The target is the molybdopterin synthase sulfur carrier subunit from Halobacteria.

Target sequence: MHVAFVTYATIRDSIGEKRLEREFESGTTVGAALTALADEYENLGPLLFDSDGDLRPNVNVLVDEENVRNGEGPATVLSDGATVSLAPGVAGGRR

Starting binder: PPIYIYIDRDGASIAPQEPGIISKRDLRRLRRLIRRAIRRAKTEAELRRAVRNILAQFGLPPDEPDGNAIVVDGFQ

All structures and binding effects described here are computed predictions, not measurements.

## Step 1: Asp73Gly

In the binder's third strand, Asp73 rests against target Ala9, near the like charge of target Asp13. What does Asp73Gly do?

Prediction: Binding diminishes, and the starting design remains the baseline. The variant has no reliable placement on the target. Glycine removes the charge, but probably also loosens the strand.

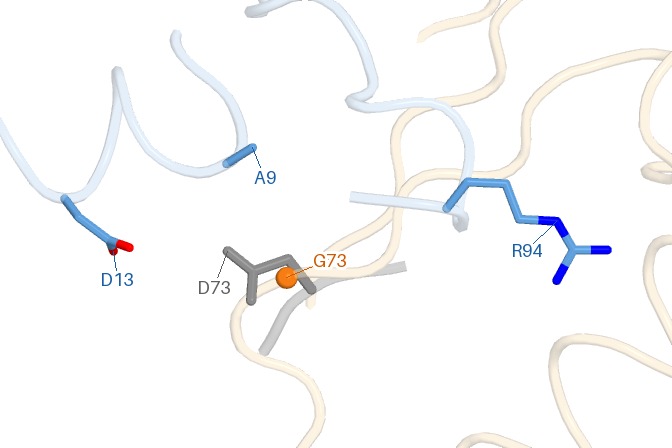
Asp73Gly near target Ala9 and Asp13, with the old side chain gray, the new residue orange and target residues blue. The close-ups each come from a single predicted structure, whose polar contacts are dashed; the discussion ignores those that don't recur across predictions.

## Step 2: Ile14Phe

Ile14, in the binder's second strand, only grazes target Leu62. How does Ile14Phe fare?

Prediction: Binding diminishes sharply, so Ile14 stays. No convincing complex emerges, perhaps because the ring needs more room than this position offers.

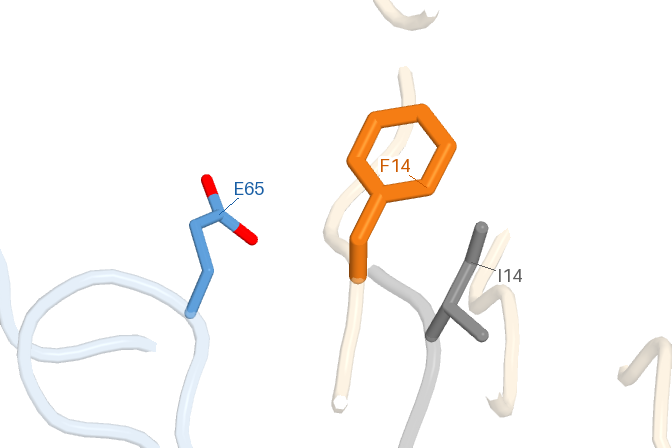
Ile14Phe beside target Glu65.

## Step 3: Ala15Thr/Arg31His

Binder Ala15 sits against target Asn60, while Arg31, in the binder's first helix, forms a salt bridge with target Glu65. What follows from Ala15Thr/Arg31His?

Prediction: The pair greatly diminishes binding and is dropped. The docking is uncertain, but threonine may crowd a tight spot, and the shorter, mostly neutral histidine is unlikely to sustain the bridge.

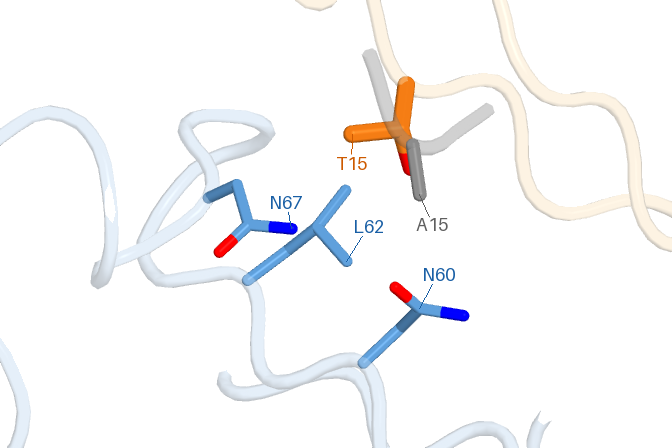
Ala15Thr among target Asn60, Leu62 and Asn67.

## Step 4: Ala12Gln/Ser13Met

Binder Ala12 and Ser13 make backbone hydrogen bonds to target Tyr8, and the serine also leans on it. What if Ala12Gln/Ser13Met lengthens both side chains?

Prediction: Binding is heavily diminished, and the baseline stands. No clear bound arrangement appears. The added bulk may hold the second strand away from the tyrosine.

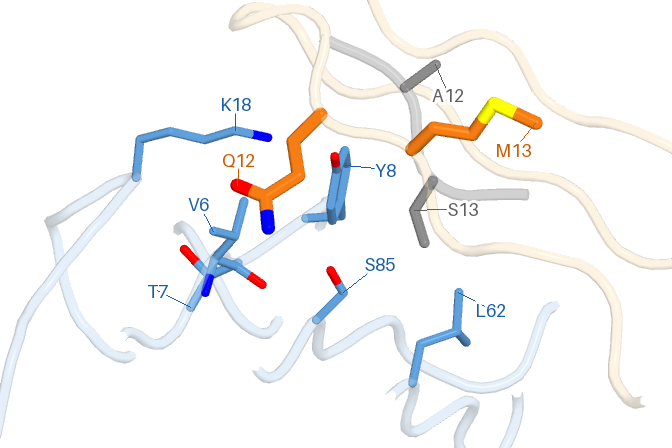
Ala12Gln/Ser13Met overlaid on the baseline complex, near target Tyr8, Lys18 and Leu62.

## Step 5: Ala12Arg/Ser13Phe/Pro16Leu/Asn68Asp

These edits alter the same neighbors of target Tyr8, plus binder Pro16, whose backbone hydrogen bonds to target Asn67 and Asn70. Binder Asn68 has no lasting target contact. What is their joint effect?

Prediction: They strongly diminish binding and are discarded. With no trustworthy complex, crowding near the tyrosine and loss of proline's rigidity are only possible explanations.

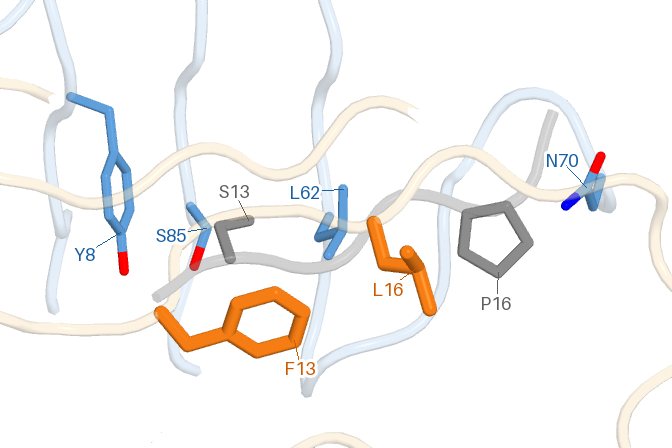
Ser13Phe/Pro16Leu overlaid on the baseline complex, with target Tyr8, Leu62 and Asn70.

## Step 6: Tyr6His/Ser13Phe/Arg31Asp/Asp73Pro

Binder Tyr6 nestles among target Tyr8, Asn60 and Ala87, hydrogen bonding to Asn60 and the target's Pro88 backbone. Binder Ser13, Arg31 and Asp73 meet target Tyr8, Glu65 and Ala9, respectively. What happens when all four change?

Prediction: Binding diminishes steeply, with no settled complex, and nothing is kept. Histidine may fall short of tyrosine's partners, aspartate could repel target Glu65, phenylalanine adds bulk, and proline can disrupt a strand.

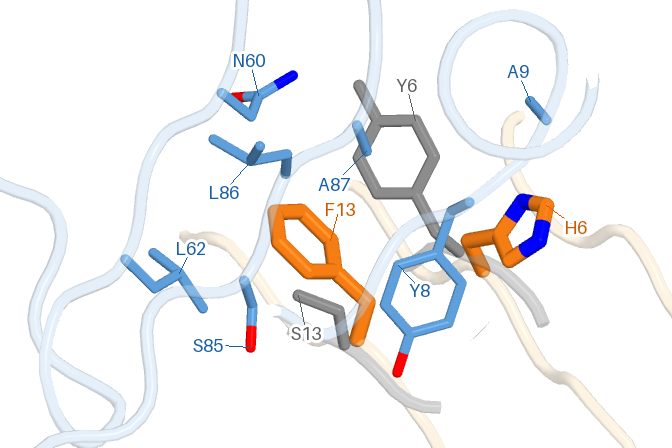
Tyr6His/Ser13Phe near target Tyr8, Asn60 and Ala87.

## Step 7: Tyr4Val/Asp8Asn/Ile14Phe/Lys24Met

Binder Tyr4 lies against target Val90, and binder Ile14 brushes target Leu62. Salt bridges join binder Asp8 to target Arg12 and Lys18, and binder Lys24 to target Glu66. How does this set compare with the baseline?

Prediction: Binding is greatly diminished, so the set is left behind. The binder's placement is unresolved. Neutralizing both charged residues is a plausible cost, though Ile14Phe is damaging even alone.

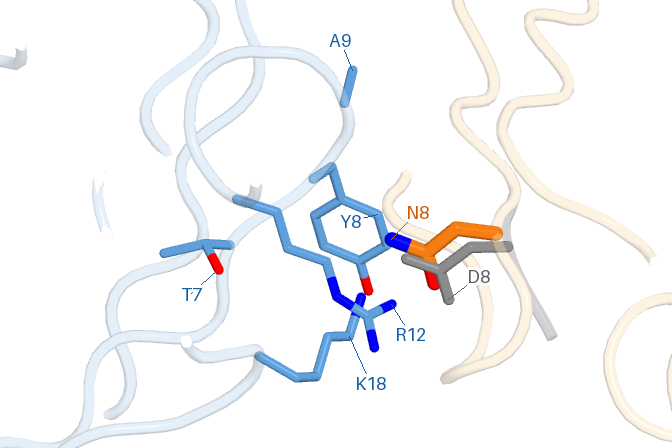
Asp8Asn overlaid on the baseline complex, near target Tyr8, Arg12 and Lys18.

## Step 8: Asp8Met

Besides pairing with target Arg12 and Lys18, Asp8 in the binder's first strand touches target Tyr8. What does Asp8Met do by itself?

Prediction: It diminishes binding severely, and Asp8 stays. The variant finds no dependable fit, suggesting that this positive patch needs a negative partner, which the longer, oily methionine cannot supply.

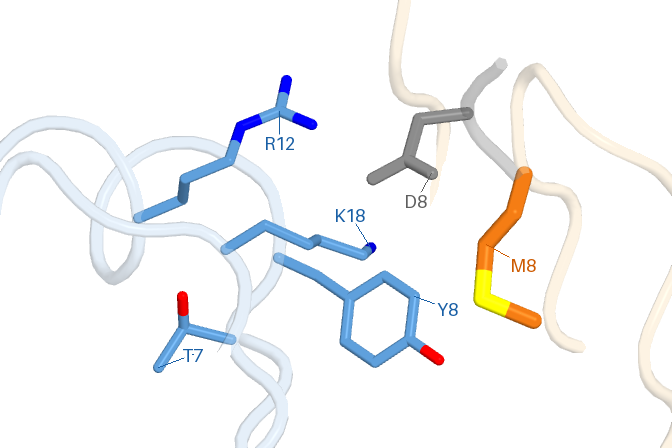
Asp8Met beside target Tyr8, Arg12 and Lys18.

## Step 9: Ser13Ala/Gly74Gln

Binder Ser13 contacts target Tyr8, while Gly74, in a binder loop, has no regular target partner. What comes of Ser13Ala/Gly74Gln?

Prediction: The pair greatly boosts binding and becomes the baseline. Ala13 still rests on the tyrosine, though without the backbone hydrogen bond, and Gln74 just reaches target Asp13. A small nonpolar side chain may suit position 13, or replacing glycine may steady the loop. Neither edit can be credited alone.

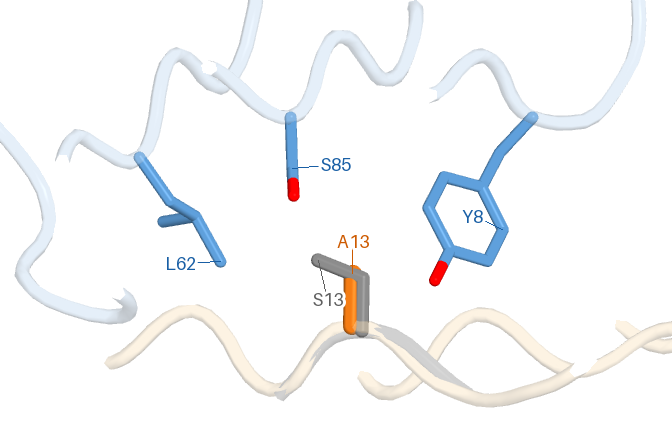
Ser13Ala near target Tyr8, Leu62 and Ser85.

## Step 10: Ala13Leu/Gln17Arg

The binder's new Ala13 touches target Tyr8, and its loop residue Gln17 hydrogen bonds to target Asn60. Where does Ala13Leu/Gln17Arg lead?

Prediction: Binding diminishes markedly, leaving the baseline unchanged. No credible docking results. Leucine may be too large, and arginine may not reproduce glutamine's hydrogen bond.

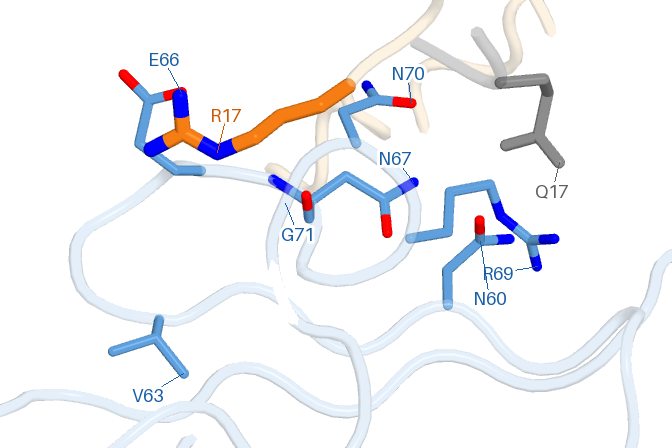
Gln17Arg overlaid on the baseline complex, near target Asn60, Asn67 and Arg69.

## Step 11: Ala12Val

Binder Ala12 holds target Tyr8 through a backbone hydrogen bond. Does Ala12Val make a difference?

Prediction: It boosts binding and joins the baseline. The same bond persists, so the contacts do not explain the gain. Valine favors strand conformations and may help hold the backbone in shape.

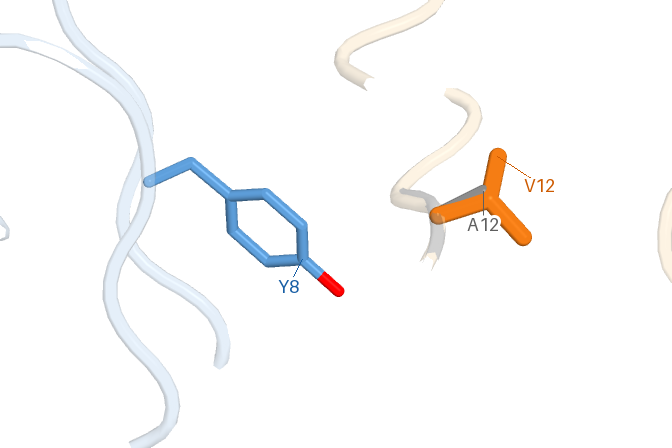
Ala12Val beside target Tyr8.

## Step 12: Val71Ile

In the baseline, Val71 on the binder's third strand skims target Gly93. What does the extra carbon of Val71Ile bring?

Prediction: Binding is essentially unchanged, and Val71 is retained. Isoleucine settles against target Val90, but that nonpolar contact apparently adds little.

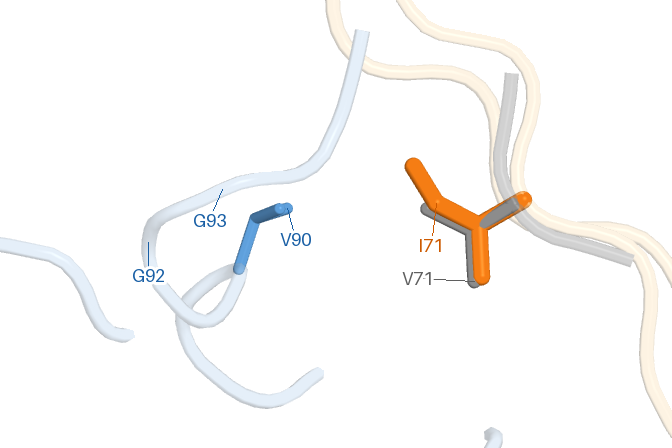
Val71Ile near target Val90, Gly92 and Gly93.

## Step 13: Ala15Ser/Pro65Ala

Binder Ala15 abuts target Asn60, and binder Pro65 makes a backbone hydrogen bond to target Arg94. How does Ala15Ser/Pro65Ala turn out?

Prediction: The edits diminish binding and are not adopted. Ser15 adds hydrogen bonds to target Asn60 and Asn67, and binder Ala69 now meets target Val90, but Ala65 loses the link to Arg94. The new bonds may not repay the cost of burying a hydroxyl or loosening the loop.

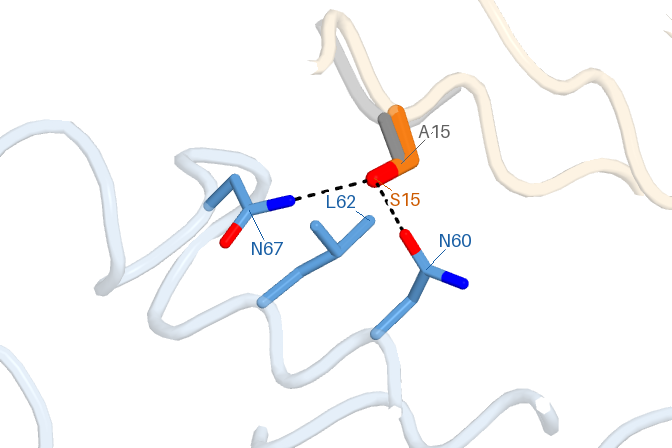
Ala15Ser among target Asn60, Leu62 and Asn67.

## Step 14: Tyr4Leu/Ala15Met/Pro16Leu/Asp73Phe

Binder Tyr4, Ala15 and Asp73 lie against target Val90, Asn60 and Ala9, respectively, and binder Pro16 bonds to target Asn67 and Asn70. What if all four receive sizable hydrophobic replacements?

Prediction: Binding is diminished by a wide margin, and the baseline holds. No well-defined complex forms. Methionine may overfill alanine's space, though the other edits could contribute.

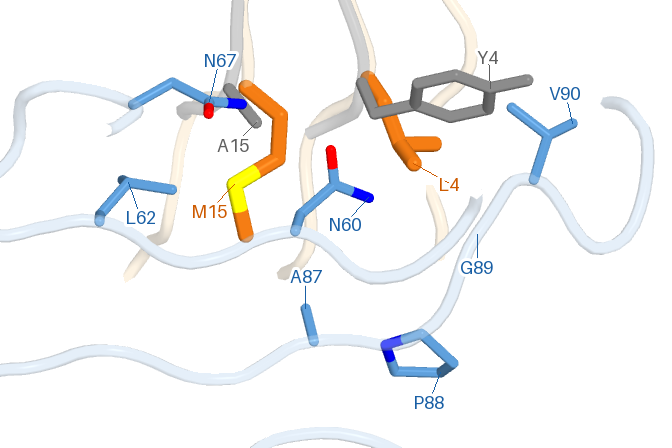
Tyr4Leu/Ala15Met near target Asn60, Leu62 and Val90.

## Step 15: Pro2Asp/Leu47Ile/Pro62Ala/Asp73Ser

The binder's loop residues Pro2 and Pro62, and Leu47 in its second helix, lack persistent target contacts. Its Asp73 still sits by target Ala9 and Asp13. What do these edits do together?

Prediction: They boost binding, and all four enter the baseline. Ser73 lightly contacts target Ala9, while the others stay off the interface. Serine may relieve repulsion from target Asp13 without glycine's floppiness, but its effect is not isolated.

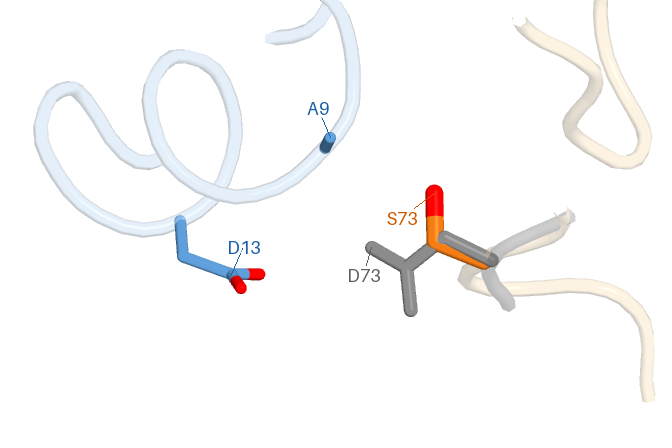
Asp73Ser beside target Ala9 and Asp13.

## Step 16: Ala13Leu/Ala15Ser/Glu18Ser/Ser73Ile

Binder Ala13 and Ala15 rest on target Tyr8 and Asn60, while binder Glu18 and Ser73 graze target Asn70 and Ala9. What results from replacing them?

Prediction: Binding diminishes sharply, so the edits are set aside. Leu13 extends its contacts to target Leu62 and Ser85, and Ser15 hydrogen bonds to target Asn60 and Asn67. Ser18 still brushes target Asn70, Ile73 disengages, and binder Tyr6 loses its packing against target Asn60 and Pro88. Extra bulk on the second strand may shift that tyrosine out of its seat.

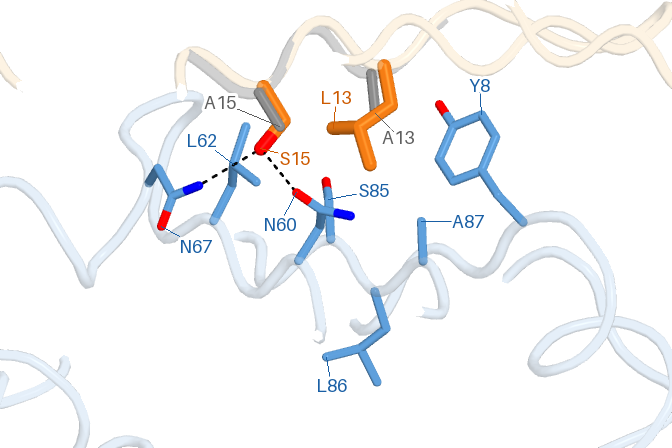
Ala13Leu/Ala15Ser among target Tyr8, Asn60, Leu62 and Ser85.

## What this target wants

The best design comes from step 15 and carries Pro2Asp/Ala12Val/Ser13Ala/Leu47Ile/Pro62Ala/Asp73Ser/Gly74Gln. Together these edits are predicted to boost binding greatly over the start, with a confidently modelled interface.

Final binder: PDIYIYIDRDGVAIAPQEPGIISKRDLRRLRRLIRRAIRRAKTEAEIRRAVRNILAQFGLPADEPDGNAIVVSQFQ

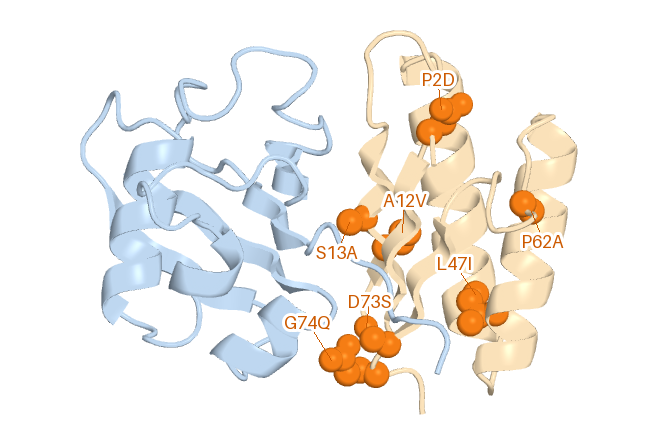
The final complex, with the target pale blue, the binder pale orange and side chains that differ from the start as orange spheres.

The predictions favor keeping binder Tyr6, whose ring and hydroxyl engage the site formed by target Tyr8, Asn60, Ala87 and Pro88. Complementary charges flank it: binder Asp8 and Asp10 face target Arg12 and Lys18, while binder Lys24 pairs with target Glu66, and binder Arg31 and Arg35 with target Glu65. Hydrogen bonds tie the binder's Pro16 backbone to target Asn67 and Asn70, its Gln17 to target Asn60, and its Gln74 to target Asp13.

Along the binder's second strand, the favored pattern is valine at 12, small alanines at 13 and 15, and isoleucine at 14. Small, neutral serine appears to suit position 73. The predictions argue against methionine at 8, phenylalanine at 14 and glycine at 73. Less directly, since the evidence comes from combined edits, they also disfavor removing the helix's positive charges or enlarging positions 13 and 15, even when that adds contacts.